# Reading the interface between a minibinder and GlcG

The target is the bacterial protein GlcG: MKRLLLAITAGALSFAAQAQVPQYGNSVNLEQAKKAIAAGQAEARKNGWPVAIAILDTSGNLVAYEKMDNTQTASIQVAIDKGKSAAIYRRPTKVFEDIVAKGGAGLRVMNLRDASVVDGGLPIVVDGKVIGGIGVSGVAGDQDGVVAKAGADALK

The starting design is a 68-residue minibinder: SLSPELRPFLENPDARMIVEILRRLYRRRGSWTKNDKPVYASIAELAKEYLREEHGMTDEDIDILANQ

This is the structural model for those sequences.
Amino acid sequence: MKRLLLAITAGALSFAAQAQVPQYGNSVNLEQAKKAIAAGQAEARKNGWPVAIAILDTSGNLVAYEKMDNTQTASIQVAIDKGKSAAIYRRPTKVFEDIVAKGGAGLRVMNLRDASVVDGGLPIVVDGKVIGGIGVSGVAGDQDGVVAKAGADALK
Amino acid sequence: SLSPELRPFLENPDARMIVEILRRLYRRRGSWTKNDKPVYASIAELAKEYLREEHGMTDEDIDILANQ
Repeated sequence: MKRLLLAITAGALSFAAQAQVPQYGNSVNLEQAKKAIAAGQAEARKNGWPVAIAILDTSGNLVAYEKMDNTQTASIQVAIDKGKSAAIYRRPTKVFEDIVAKGGAGLRVMNLRDASVVDGGLPIVVDGKVIGGIGVSGVAGDQDGVVAKAGADALK
Repeated sequence: SLSPELRPFLENPDARMIVEILRRLYRRRGSWTKNDKPVYASIAELAKEYLREEHGMTDEDIDILANQ
């Protein structure tokens, strides 16, 4: 196939396939946001990582956040930016990081509005639907991603 | 104050797009977290490489345009 048939399957064919970008569900509520933050904080504490953790809804609006003690101040807005990117693009910020790292046409991701290109942002998926995003910043991007995954997984 | 030799680069939409990416990266360098700096620095180098290889810009051309 000419490398291009990707598809439009982003709308998700409804049978057993799960390869597609999930559709939006009802936005994350405050209780879910607090639960995700608590799980992310627990992972961060286990590893000794001071981080900021933000939960954004399906429209990219902030629902809740926390800054752990000793987290650098810049990480507050960076965590929010990562979570917004993951919510509104329905994909991990790591996907964008990998695209721009290839250079060339991949550099165009830098022009997407509100896209973050550093690992640490994940969509929150419940019942196969994106209900928001979690963003984490404070340590290395892959470590931020570990915290984000712990938070997102707490809501499954 | 764009010199006449550099104006054609900015009239090319593809080159202008990459120059504008570099300008944003340079303006934001002071706000990068310590852990994100290598990622953004790498993107800046890839952008400069693109301008050299695809548009024939010299490093001096790139420095002038990206710092405006």

The site has two parts. Binder helices 2 and 3 cover a largely nonpolar patch around target V100, L107 and M110. The loop between them and the start of helix 3 meet target Q72, V118, V139 and A140.

All structures and binding outcomes here are predictions, with no measurements behind them. Each variant is compared with the parent, the best design so far. Residues belong to the binder unless marked as the target's.

## The helical face

The first variant combines I21P and I43R. I21 rests against target M110 and N111, and I43 against target V100 and M110. The pair is predicted to impair binding severely, and the binder cannot be placed reliably. Proline may disrupt helix 2, and arginine may bury a charge, but their effects cannot be separated.

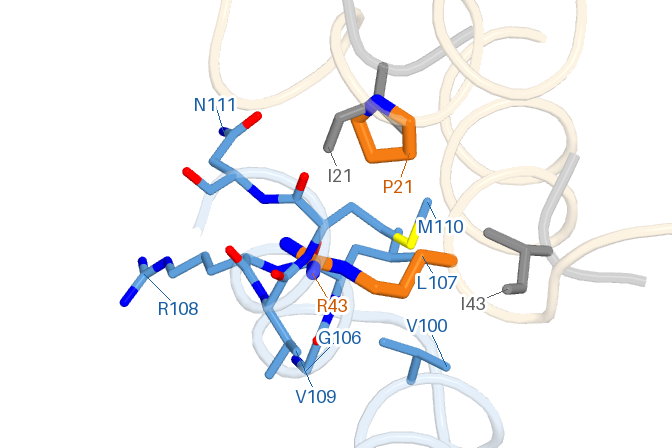
I21P and I43R, overlaid on the parent's pose near target V100, M110 and N111, with old side chains gray, new ones orange and target residues blue. Dashes in these pictures mark polar contacts in a single prediction; only those that persist from model to model count as bonds in the text.

D14E lengthens an acidic side chain in helix 2 that has no consistent target partner. It is predicted to impair binding. Glutamate finds no steady partner either, so the contacts leave this unexplained.

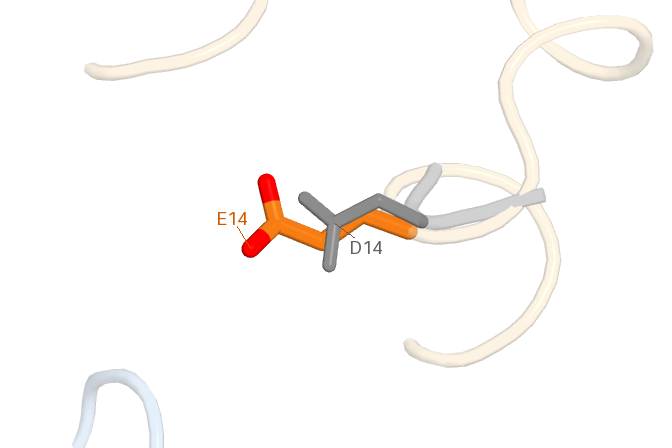
D14E, with no target residue near enough to draw.

## The loop and helix 3

N35D changes a loop residue that touches target V139 and A140 and hydrogen-bonds to the former's backbone. Predicted binding is greatly impaired, and no dependable pose emerges. Aspartate adds a charge and removes a hydrogen-bond donor, which may be costly as the loop sits in this parent.

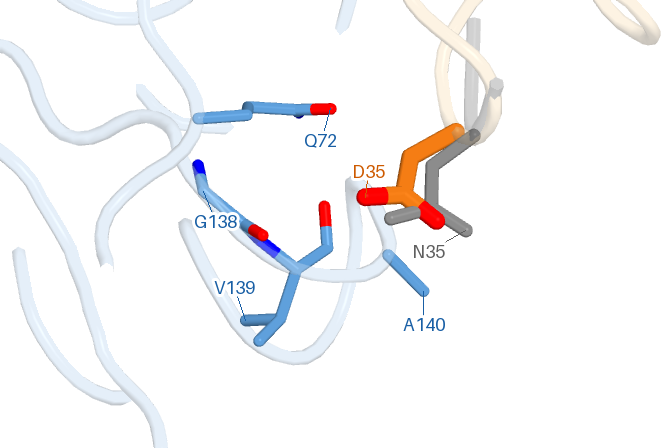
N35D beside target Q72, V139 and A140.

Y40S and L46M alter helix 3, where Y40 meets target V118 and L46 meets target A101 and G103. Together they are predicted to impair binding sharply, leaving the binder's position uncertain. Losing the aromatic ring may contribute, though Y40S is not tested alone.

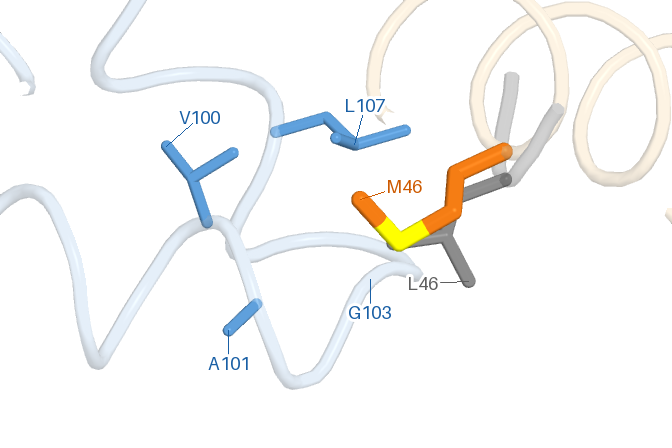
L46M, one of the two substitutions, near target A101, G103 and L107.

D36E extends a helix 3 residue that lies against target V118. This is predicted to improve binding greatly, and the variant becomes the parent. E36 reaches target V78 as well as V118, while T33 gains target V78, K34 gains target V139 and M17 gains target N111. I21 and N35 give up packing against target N111 and V139, respectively. The extra methylene probably helps span the two valines with the charge unchanged.

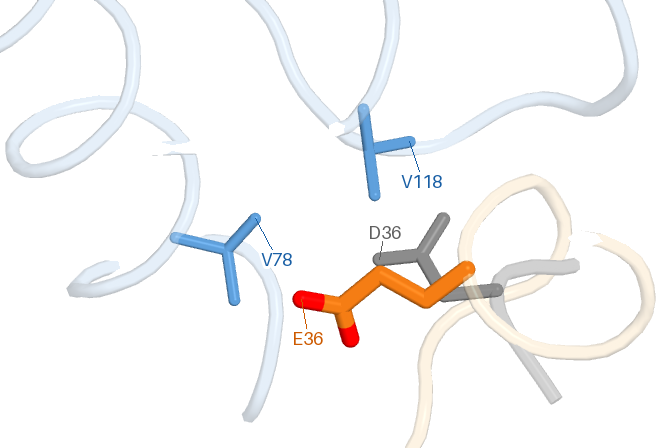
D36E with target V78 and V118.

T33N replaces a loop threonine that now nestles against target Q72, A74 and V78. The prediction is strongly impaired binding. N33 keeps only target Q72, and K34 loses target V139 and A140. An amide may suit the nonpolar part of this surface less than threonine's methyl group does.

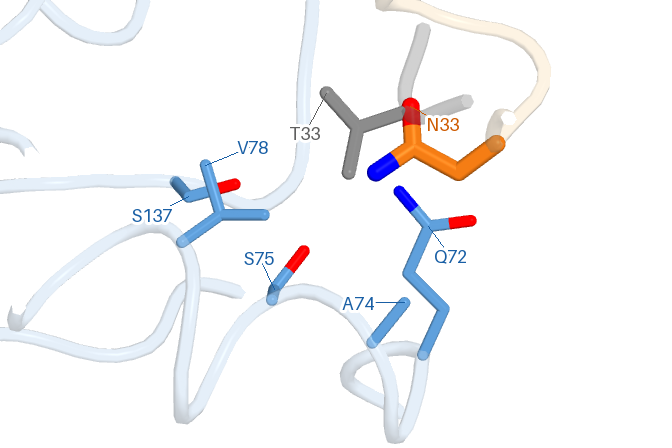
T33N near target Q72, A74 and V78.

T33S keeps the hydroxyl facing those same target residues but removes the methyl. It too is predicted to impair binding greatly. Serine only grazes target Q72 and A74, suggesting that a hydroxyl alone cannot preserve threonine's fit.

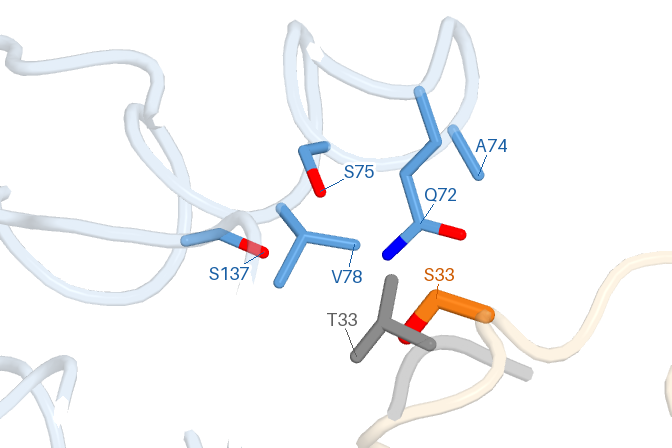
T33S facing target Q72, A74 and V78.

The next variant pairs T33A with K34P, changing that threonine and a lysine lying against target V139 and A140. Modelled binding is heavily impaired. A33 makes only glancing contact, P34 meets target Q72, and N35 loses a hydrogen bond to target K82. Proline may constrain the loop unfavorably, although neither substitution is isolated.

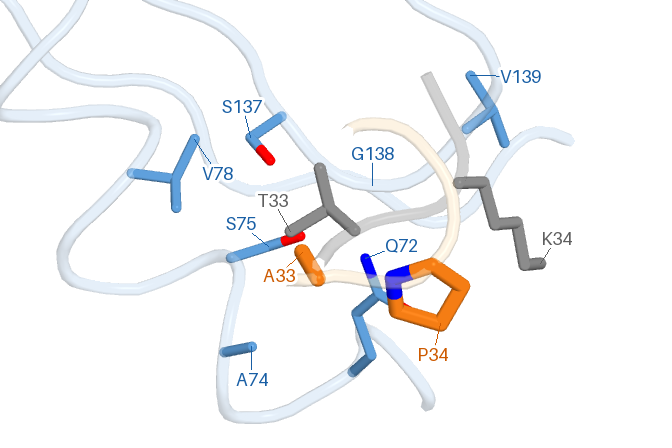
T33A and K34P near target Q72, A74 and V139.

E36D with K37A shortens the glutamate spanning target V78 and V118 and trims a lysine with no regular target partner. The combination is predicted to impair binding severely, and yields no trustworthy pose. This fits the earlier preference for glutamate, though K37A may add a cost.

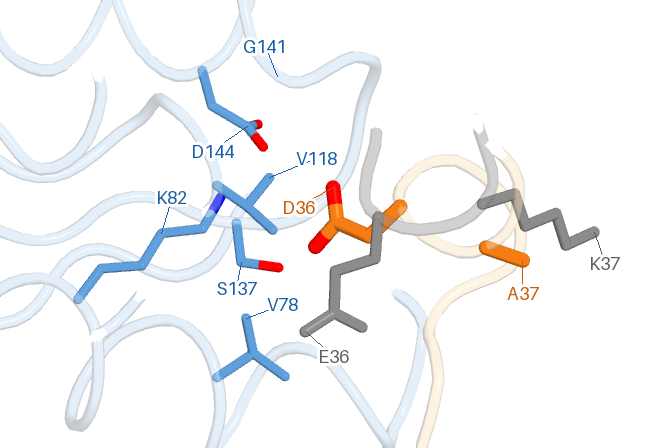
E36D and K37A near target V78, K82 and V118.

T33M puts a long, flexible side chain where threonine touches target Q72, A74 and V78. A large impairment of binding is predicted. Methionine retains these partners, yet L25 loses target M110, and K34 loses target V139 and A140. Its bulk may shift the binder at the expense of contacts elsewhere.

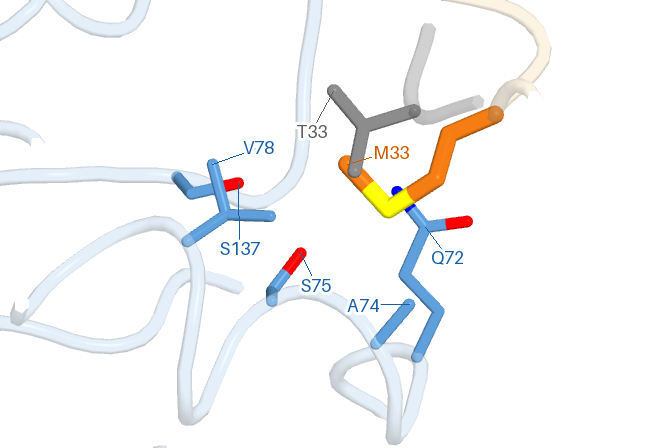
T33M beside target Q72, A74 and V78.

E36L and Y40R replace two residues that touch target V118, with E36 also reaching target V78. They are predicted to impair binding drastically. No reliable complex is available to interpret, but removing an acid and adding a base could be unfavorable near target K82.

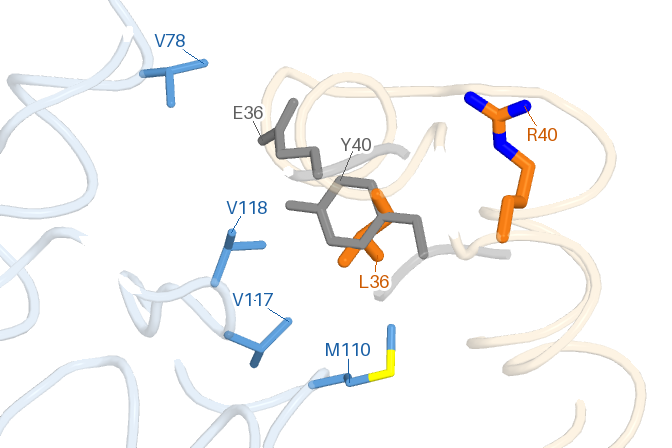
E36L and Y40R near target V78, V117 and V118.

N35Y comes with Y40E. In this parent, N35 hydrogen-bonds to target K82 and D144 and to the backbone of target D119 and G141, while Y40 leans on target V118. Binding is predicted to be much impaired. Y35 lies along target G138, V139 and A140 without those bonds, and E40 has no lasting contact. Tyrosine is plausibly too large for the polar niche.

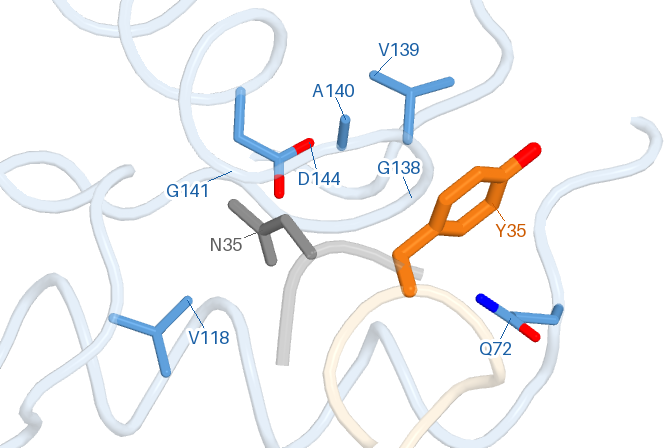
N35Y, one of the two substitutions, beside target G138, V139 and A140.

## Across both helices

D14P and E36D change an aspartate that now forms a salt bridge with target R108, and the glutamate on target V78 and V118. This pairing is predicted to impair binding greatly. P14 has no steady partner, and D36 retains only target V118. Both the lost charge pair and the shorter reach could matter.

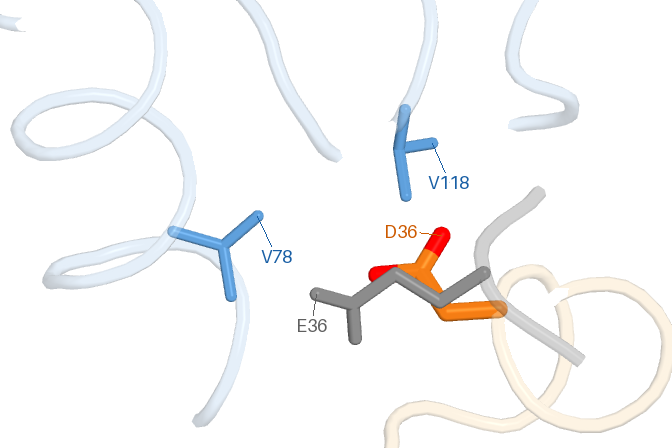
E36D, one of the two substitutions, with target V78 and V118.

L46M, on its own, replaces the leucine against target A101 and G103. Predicted binding is impaired. Methionine keeps both partners and adds target L107, but I18 and Y50 lose that residue, and Y50 also loses target G104. The new contact seems to displace existing ones.

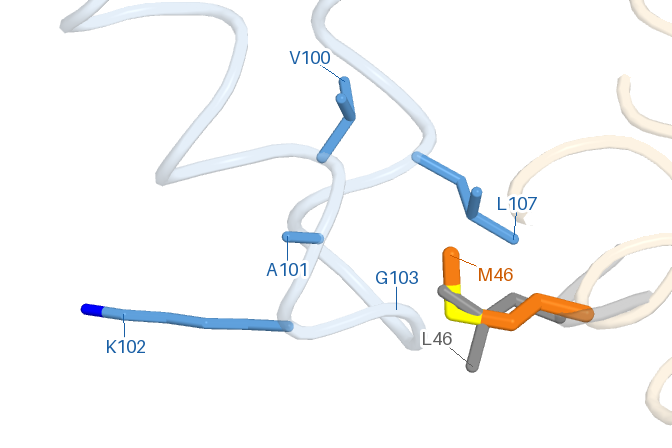
L46M near target A101, G103 and L107.

I18W enlarges a helix 2 residue resting on target L107. It is predicted to impair binding strongly. W18 still touches that leucine and I43 joins it, but K34, N35 and L46 lose contacts. The large ring may nudge the whole binder out of position.

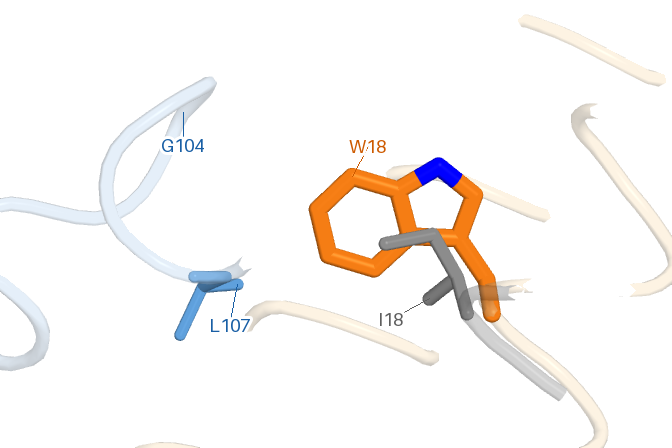
I18W with target G104 and L107.

## The loop beside target K82

T33A and N35D change the threonine on target Q72, A74 and V78 and the asparagine bonded to target K82 and D144. The pair is predicted to improve binding, and both substitutions are kept. A33 touches only target A74. D35 forms a salt bridge with target K82, a hydrogen bond to target S137 and a backbone hydrogen bond with target V139, despite lying near the like charge of target D144. K34 gains a backbone hydrogen bond to target Q72 and V39 gains target V117, while some contacts lapse, including that of E36 with target V118.

Both substitutions appeared earlier in variants with greatly impaired predicted binding: N35D alone before E36 was present, and T33A alongside K34P. Perhaps E36, the small A33 or both let the loop settle where aspartate can pair with the lysine.

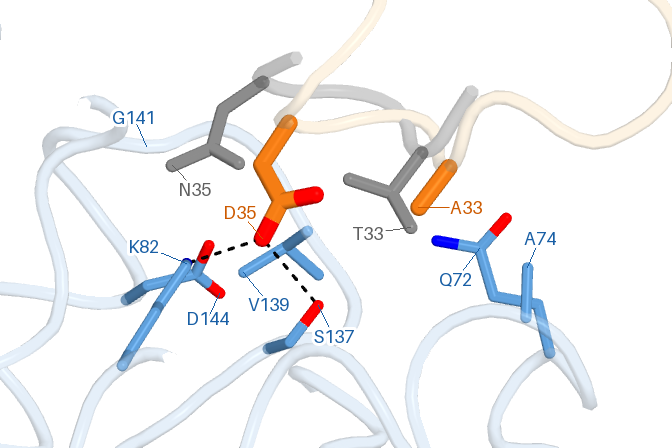
T33A and N35D near target A74, K82, S137 and D144.

## The whole interface

The best design carries T33A, N35D and D36E, and is predicted to bind far better than the start: SLSPELRPFLENPDARMIVEILRRLYRRRGSWAKDEKPVYASIAELAKEYLREEHGMTDEDIDILANQ

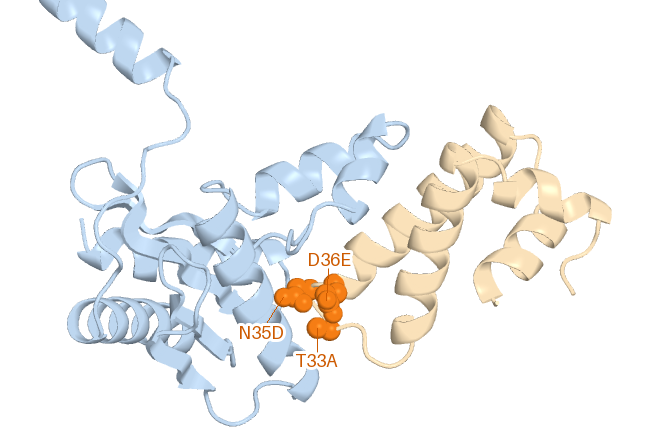
The final complex, with the target pale blue, the binder pale orange and side chains changed from the start as orange spheres.

On the helices, the predictions favor keeping medium-sized aliphatic side chains: I18 on target L107, I21 and I43 around target M110, and L46 on target A101 and G103. D14 pairs with target R108. M17, R24, L25, V39 and Y50 also make contact, but are never varied.

Around the loop, they favor glutamate at 36, long enough to reach target V78, and a compact polar residue at 35 facing target K82. Aspartate is favored there in the company of A33 and E36; with N35, threonine is the best residue tried at 33.

The predictions argue against extra bulk at 18 or 33 and longer side chains at 14 or 46. Prolines, tyrosine at 35, arginine at 43 and replacements of Y40 also look unfavorable, though that evidence comes only from paired substitutions.